# Shaping a nanobody against FlgF

The target is the flagellar basal-body rod protein FlgF from Rhodospirillales.

Target sequence: MENTAYVSLSSQAALWRQMEVVANNMANANTPAFKSEVAMFKEYSVKTKSDATPFGRKISYVQDVGMLRNTAEGPLASTGAPLDVAIHGDGYFTLDTPSGPRFTREGHFRLDETGMVVTAAGYPVLQQNDQPIVVAPNEANITIAADGTISTENGNIGKLKLVKFENEQDLTKAGNGSYQTTSDPSPVDKPVLSQGMLEQSNVQPILEMTHMMKILRTYEGVQNMLQNEHDRQIKAMPILSQSQQA

Starting nanobody, numbered sequentially along the chain: DVQLVESGGGLVQPGGSLRLSCAASGFTFSLYVMGWFRQAPGKEREFIGAIRGGTGKTYYADSEQGRFTISRDNSKNTLYLQMNSLRPEDTAVYYCAKIAYFDPNNPLNFEVDYWGQGTLVTVSS

Here is the predicted structure of the unmutated complex.
Amino acid sequence: MENTAYVSLSSQAALWRQMEVVANNMANANTPAFKSEVAMFKEYSVKTKSDATPFGRKISYVQDVGMLRNTAEGPLASTGAPLDVAIHGDGYFTLDTPSGPRFTREGHFRLDETGMVVTAAGYPVLQQNDQPIVVAPNEANITIAADGTISTENGNIGKLKLVKFENEQDLTKAGNGSYQTTSDPSPVDKPVLSQGMLEQSNVQPILEMTHMMKILRTYEGVQNMLQNEHDRQIKAMPILSQSQQA
Amino acid sequence: DVQLVESGGGLVQPGGSLRLSCAASGFTFSLYVMGWFRQAPGKEREFIGAIRGGTGKTYYADSEQGRFTISRDNSKNTLYLQMNSLRPEDTAVYYCAKIAYFDPNNPLNFEVDYWGQGTLVTVSS
């Protein structure tokens, strides 16, 4: 494989990865609590030679080194639903899942058939003592105070657990708008919650479209480089065939 | 620092019982899935079972056949394994684990975050 083709393939892989990230951001522009991401790459330079540059030339490789998440709070939207809860500022709800604890900023909750407060996927939402929240069958008026205290007409049930992380980039996606980590969470000292609201995506669609067009322009440049190398190879073939025929 | 210290291993006769303990520190014990594993000489480490944080639901490997019971005491940060009707085949080093990922529909699909040092259980014949 010629060095130009090898460099171009690594650049196309990086561009494809960037396009996948941008497409995913745009697809989730209306997904509650979604956090936009950017692919991270590291460039390597090595010297090599080819028939076009007998003294050597610099070839750059691209290595995928991970994702950077924009953890900025998305705008809050009123829904009026009593089990929709938005977090102001830092913090995550804690979920109990069969695969371990997970964390989310999406506060779209429901009651399951046993009266347990769960996410859309059915994962229990934890209170401060790390137990699920259960609402009695005859309790209809659920109030969630700004500090996370949950009450009904029969009194207090518990208090929503909010946690924070020293490095939010250590959180990895675990599906259904949730995150997982090996880092142990810390409690949020003064949580501020709003019942009847949901955090929206922090994706900026116009910015994502600008990134997409930049990626496409760069991709066209790589394709032109590949076509030029292909054309060079084709032009060399008749010379070699003519020499052997002679 | 995450630490998992197993205890309660030793020599027991076939048909006997043994209770293993795992003292945990350095993390919020009540939150995480904890598991028990064993490794017999010359064999790969084998999943025994797991217990969730939160609800405390337990999951067992099909091979243990109901002889083992996993429990936890979140106030003491301690995981337990009660082993009954022990057989010579149960001779192994038993490990406590903090589980990072566990698929309850496929218990062989798991990832462990931290392992304990292990405690030897010998069932003599």
């Amino acid at each position: 494989m010629e060095n130009t083709a090898y460099v171009s393939l690594s650049s196309q892989a990086a561009l494809w990865r960037q396009m996948e990230v941008v497409a995913n951001n745009m697809a989730n522009a209306n997904t509650p609590a979604f956090k936009s991401e950017v692919a991270m790459f590291k460039e390597y330079s090595v010297k090599t030679k080819s028939d076009a540059t007998p003294f050597g030339r610099k070839i750059s490789y691209v290595q995928d080194v991970g994702m950077l998440r924009n953890t900025a709070e998305g705008p809050l939207a009123s829904t009026g639903a009593p089990l929709d809860v938005a977090i102001h500022g830092d913090g995550y709800f804690t979920l109990d899942t069969p695969s371990g604890p997970r964390f989310t900023r999406e506060g779209h909750f429901r009651l399951d058939e046993t009266g347990m407060v769960v996410t859309a996927a059915g994962y229990p939402v934890l209170q401060q003592n790390d137990q699920p929240i259960v609402v009695a069958p005859n309790e209809a008026n659920i109030t969630i105070a700004a500090d996370g205290t949950i009450s009904t007409e029969n009194g207090n049930i518990g208090k929503l657990k909010l946690v924070k992380f020293e490095n939010e980039q250590d959180l990895t996606k675990a599906g259904n708008g949730s995150y997982q980590t090996t880092s142990d969470p810390s409690p949020v000292d003064k949580p501020v919650l709003s019942q009847g609201m949901l955090e929206q995506s922090n994706v900026q669609p116009i910015l994502e479209m600008t990134h997409m067009m930049k990626i496409l322009r760069t991709y066209e440049g790589v394709q032109n480089m590949l076509q030029n190398e292909h054309d060079r190879q084709i032009k060399a073939m008749p010379i070699l065939s003519q020499s052997q025929q002679a | 620092d995450v630490q998992l210290v197993e205890s309660g291993g030793g020599l027991v006769q076939p048909g006997g019982s043994l209770r293993l303990s795992c003292a945990a520190s350095g993390f919020t014990f009540s939150l995480y899935v904890m598991g028990w594993f064993r490794q017999a000489p010359g064999k790969e480490r084998e999943f025994i079972g797991a217990i969730r944080g939160g609800t405390g639901k337990t999951y067992y490997a099909d091979s243990e056949q109901g002889r083992f019971t996993i429990s936890r005491d979140n106030s003491k940060n301690t995981l337990y394994l009660q082993m009954n009707s022990l057989r010579p085949e149960d001779t192994a080093v038993y490990y406590c684990a903090k589980i990072a990922y566990f698929d309850p529909n496929n218990p062989l699909n798991f990832e462990v975050d931290y392992w304990g040092q292990g405690t030897l259980v010998t069932v003599s014949s």

All structures and outcomes here are computed predictions, not experimental measurements.

## CDR1 and its neighbouring loops

The first variant changes binder leucine 31, which rests against target Pro101 and Pro185, to aspartate. With this change, the nanobody is predicted to bind less strongly, so the starting design remains the current lead. No reliable pose emerges; a carboxylate probably suits these nonpolar rings poorly.

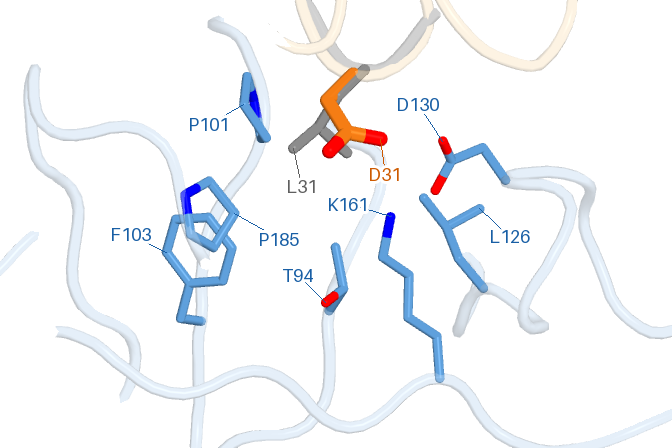
Leucine 31 to aspartate, overlaid on the earlier pose, with the old side chain gray, the new one orange and target residues, including Pro101 and Pro185, blue. These views use one predicted model apiece and draw its polar contacts as dashes; some don't hold up in repeat predictions, and the text doesn't count them.

Consider threonine 28 to histidine with glycine 53 to tyrosine. The threonine hydrogen-bonds to target Asp184 through backbone and side chain, while the glycine grazes target Asp96. Predicted affinity falls, and both changes are dropped. The binder cannot be placed with confidence; lost bonding or added bulk could be responsible.

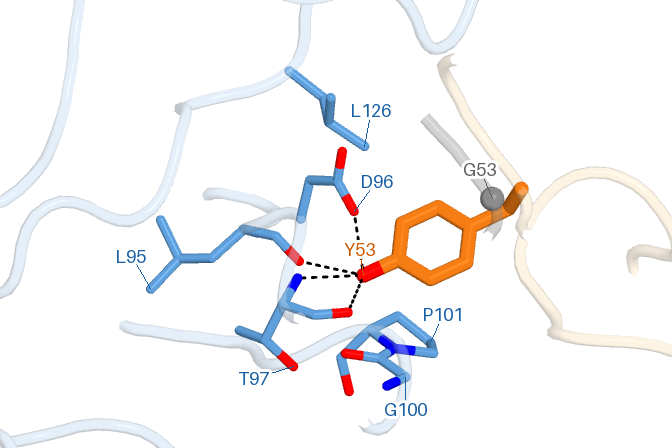
Glycine 53 to tyrosine, near target Asp96, Thr97 and Pro101.

Valine 33 to isoleucine extends a binder side chain that just reaches the target loop from Thr97 to Gly100. This variant is a keeper, predicted to bind better. Ile33 packs against target Ser99 and Gly100, suggesting that the extra carbon fills a small gap.

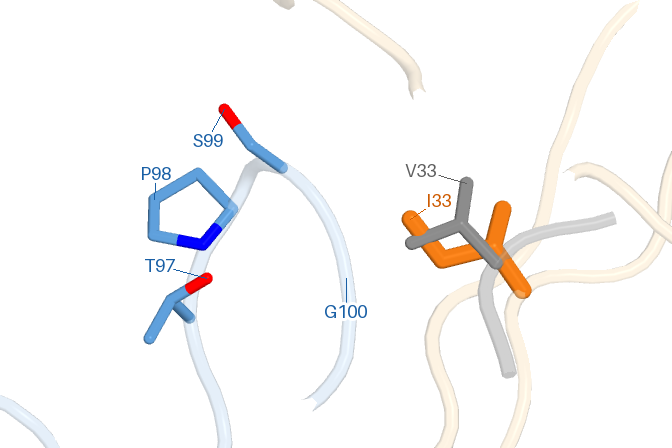
Valine 33 to isoleucine, beside target Thr97 through Gly100.

Next come threonine 28 to valine, at the bonds to target Asp184, and proline 104 to alanine, at a contact with target Pro98. Bearing both, the binder is expected to bind far less strongly, and the current lead stands. The pose is unresolved. Valine lacks threonine's hydrogen-bonding hydroxyl, a plausible cost, though neither change is tested alone.

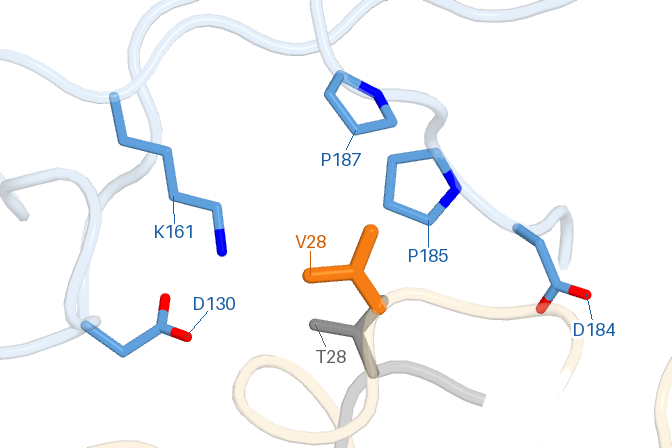
Threonine 28 to valine, near target Asp184 and Pro185.

Take leucine 31 to isoleucine with tyrosine 101 to tryptophan. The leucine lies against target Pro101 and Pro185, the tyrosine against target Ser99. Computed affinity rises, and both changes carry forward. Binder Ile31 keeps the prolines and adds target Asp130. Binder Trp101 only brushes Ser99, but its neighbour Phe102 gains a backbone-to-backbone hydrogen bond with that serine. Either adjustment could explain the gain.

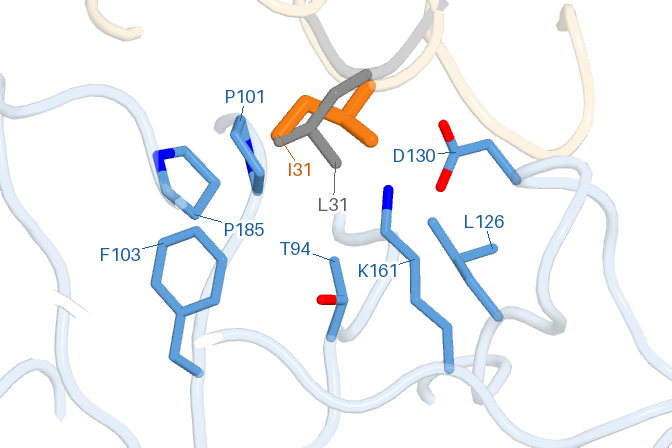
Leucine 31 to isoleucine, among target Pro101, Asp130 and Pro185.

## Around the target's aspartates

Serine 30 to lysine comes with arginine 52 to methionine. The serine touches and hydrogen-bonds to target Asp130; the arginine forms a salt bridge with target Asp96 and leans on Pro98. This variant is dropped, with far worse predicted binding. No dependable pose results. Methionine cannot make the salt bridge, a likely penalty, although the lysine may contribute.

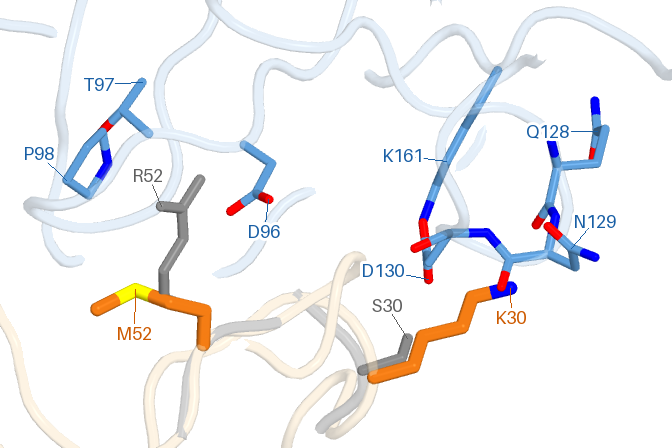
Serine 30 to lysine and arginine 52 to methionine, overlaid on the earlier pose near target Asp96, Pro98 and Asp130.

Tyrosine 32 to methionine is paired with isoleucine 33 to leucine. The tyrosine contacts target Pro101 and hydrogen-bonds to Asp184, while the isoleucine covers target Ser99 and Gly100. So changed, the binder is predicted to bind far less strongly, and neither change is kept. The pose shifts, leaving Met32 with only Pro101 and Leu33 with only Gly100. Binder Ile31 also loses target Pro101, and binder Phe102 its backbone-to-backbone bond, suggesting that the replaced pair helps seat both CDR1 and CDR3.

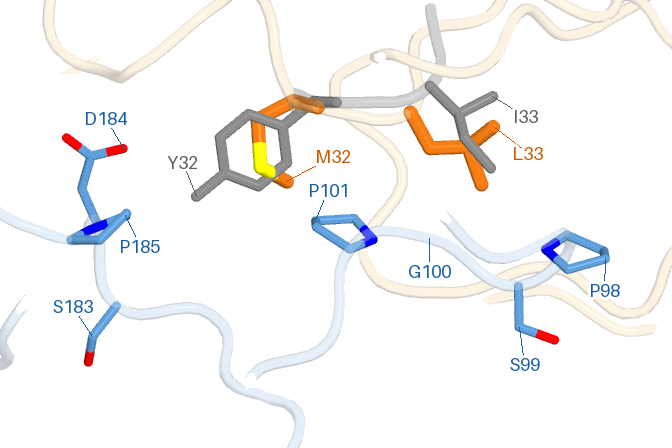
Tyrosine 32 to methionine and isoleucine 33 to leucine, near target Gly100, Pro101 and Asp184.

Consider serine 30 to glycine, which removes the binder side chain bonded to target Asp130. Modelled affinity rises, making this the current lead. Gly30 hardly meets Asp130, and binder Gly54 loses its backbone bond to target Gln131, but binder Ile31 now reaches target Leu126. Glycine may let the loop settle, with packing repaying the lost bonds.

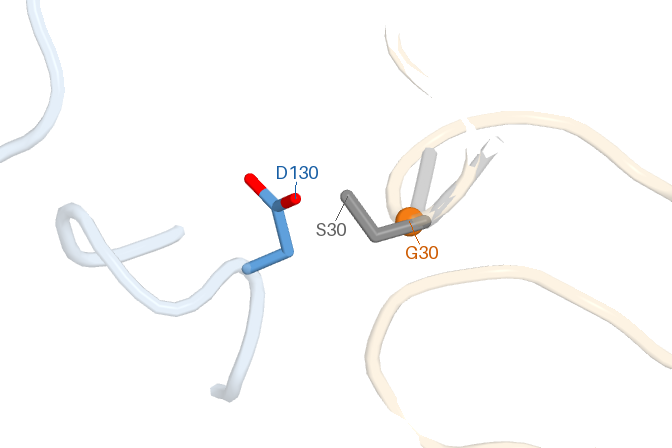
Serine 30 to glycine, beside target Asp130.

## CDR2 and the rim of the interface

Glycine 54 to leucine adds bulk where the binder skims target Asp96, Leu126 and Asp130 through Pro132. The variant is discarded, with far worse computed binding. It finds no convincing pose, probably because this turn lacks room for leucine or needs glycine's backbone freedom.

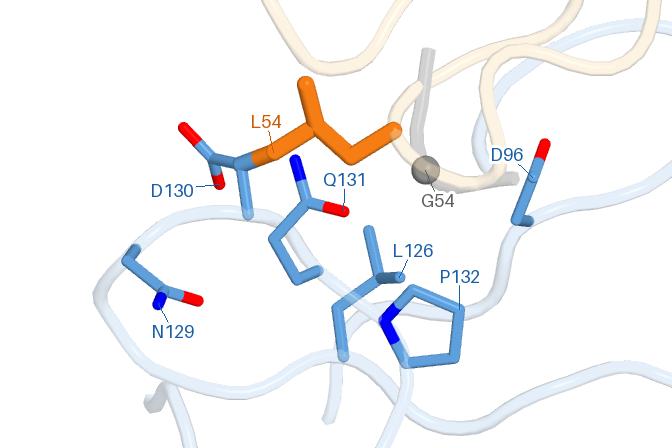
Glycine 54 to leucine, near target Leu126, Gln131 and Pro132.

Asparagine 105 to aspartate alters a CDR3 residue with no lasting target contact. With it, the binder has about the same predicted strength, and the change is not retained. The aspartate finds no steady partner either, which presumably explains the indifference.

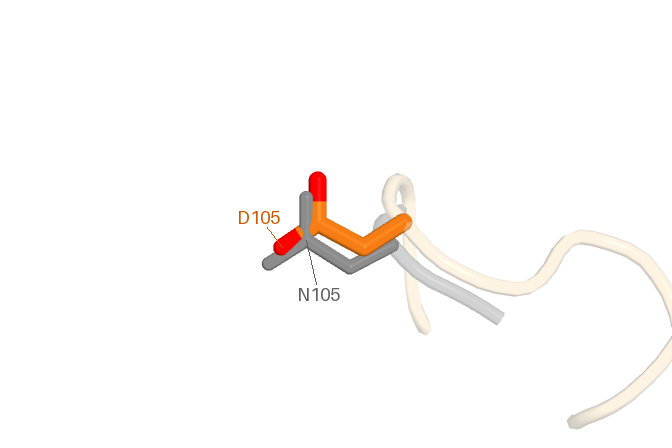
Asparagine 105 to aspartate, with no target residue close enough to draw.

Now take arginine 52 to serine alone, at the binder's contact with target Asp96 and Pro98. Predicted affinity drops sharply, so arginine stays. The pose becomes uncertain. Short, neutral serine can supply neither the charge nor the reach, which supports a central role for the salt bridge and fits the earlier methionine variant.

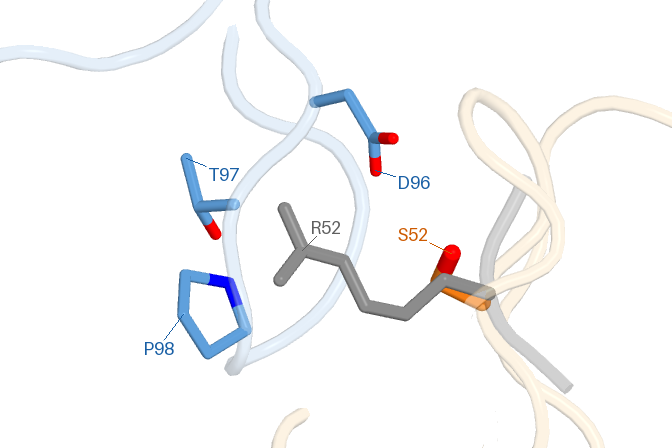
Arginine 52 to serine, beside target Asp96, Thr97 and Pro98.

Tyrosine 32 to lysine accompanies threonine 55 to arginine. The tyrosine engages target Pro101 and Asp184, and the threonine hydrogen-bonds to target Asp96 through backbone and side chain. This variant is set aside, predicted to bind far worse. Without a trustworthy pose the cause is unclear, but positive charge near aspartates apparently cannot replace the fit of the original pair.

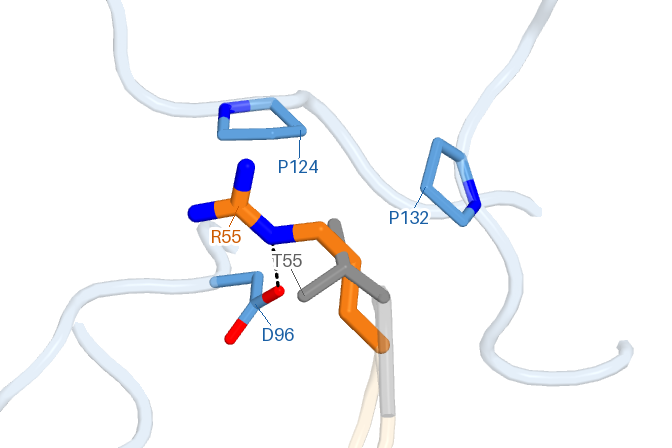
Threonine 55 to arginine, near target Asp96, Pro124 and Pro132.

## The target surface from Pro101 to Thr182

Isoleucine 31 to threonine comes with glycine 54 to alanine. In the current lead, the isoleucine nestles among target Thr94, Pro101, Phe103, Leu126, Asp130 and Pro185, while the glycine lightly touches the surface around target Gln131. Bearing both changes, the binder is expected to bind far less strongly, and the pair is dropped. No clear pose forms. Polarity in a largely nonpolar patch, crowding at the turn, or both may be to blame.

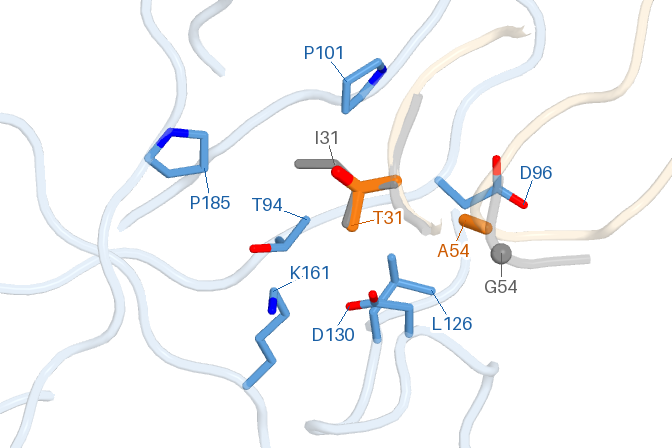
Isoleucine 31 to threonine and glycine 54 to alanine, overlaid on the earlier pose near target Pro101, Leu126 and Pro185.

Consider aspartate 113 to glutamate, at a binder position that grazes target Thr182. Computed affinity is essentially unmoved, and the current lead stands. Glutamate makes the same glancing contact, suggesting a peripheral position. Binder Thr55 picks up target Pro124 without evident benefit.

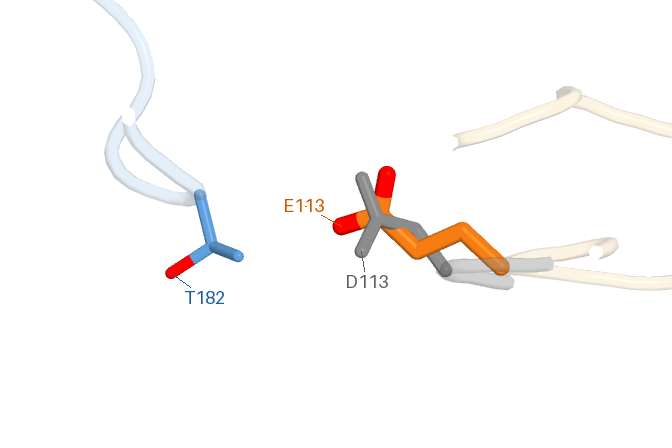
Aspartate 113 to glutamate, beside target Thr182.

Tyrosine 32 to tryptophan is combined with proline 104 to serine. The tyrosine lies against target Pro101 and Asp184, hydrogen-bonding to the latter, and the proline rests on target Pro98. This variant is kept, with better predicted binding. Binder Trp32 preserves the Pro101 contact and the hydrogen bond and adds target Thr182. Binder Ser104 scarcely reaches Pro98, and binder Ile31 loses target Leu126. The broader ring may outweigh those losses, though the two changes are not separated.

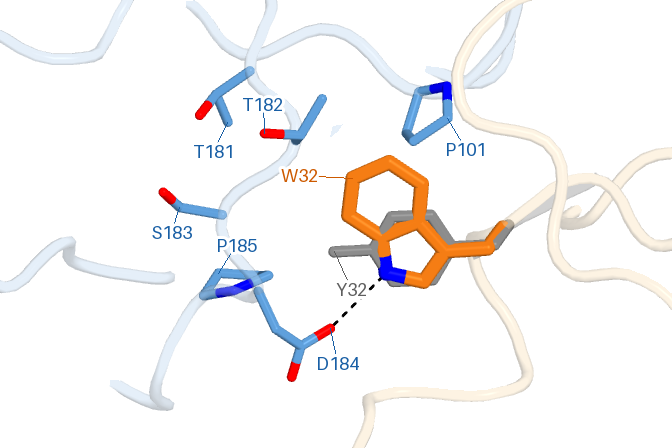
Tyrosine 32 to tryptophan, among target Pro101, Thr182 and Asp184.

## The whole interface

That last variant is the best overall, predicted to bind far better than the start. It carries Gly30, Ile31, Trp32, Ile33, Trp101 and Ser104.

Final sequence: DVQLVESGGGLVQPGGSLRLSCAASGFTFGIWIMGWFRQAPGKEREFIGAIRGGTGKTYYADSEQGRFTISRDNSKNTLYLQMNSLRPEDTAVYYCAKIAWFDSNNPLNFEVDYWGQGTLVTVSS

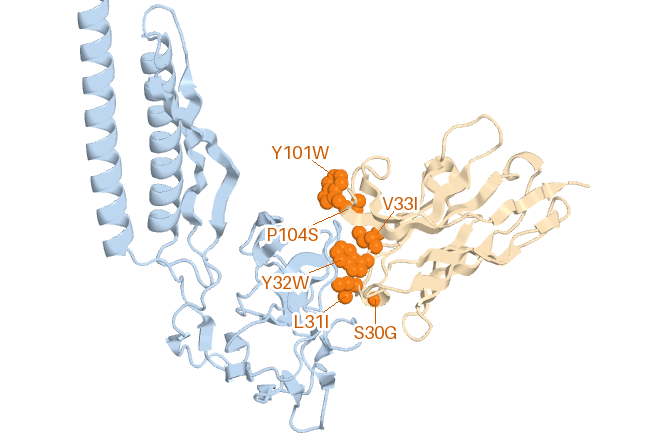
The final complex, with the target pale blue, the binder pale orange and side chains that differ from the start as orange spheres.

The predictions favor a closely packed CDR1: isoleucine at 31 against target Pro101, Phe103 and Pro185, an aromatic hydrogen-bond donor at 32 between target Pro101 and Asp184, and isoleucine at 33 over target Ser99 and Gly100. Glycine is preferred to serine at binder position 30. Polar anchors surround this packing: binder Thr28 bonds to target Asp184, binder Arg52 and Thr55 hold target Asp96, and the backbone of binder Phe102 pairs with target Ser99.

On the binder, they argue against aspartate at 31, bulk at 54 and losing the arginine at 52. Replacing the threonines at 28 and 55, enlarging Gly53 or removing the ring at 32 also looks unfavorable, though that evidence comes only from paired changes. The conservative changes at peripheral positions 105 and 113 bring no predicted gain.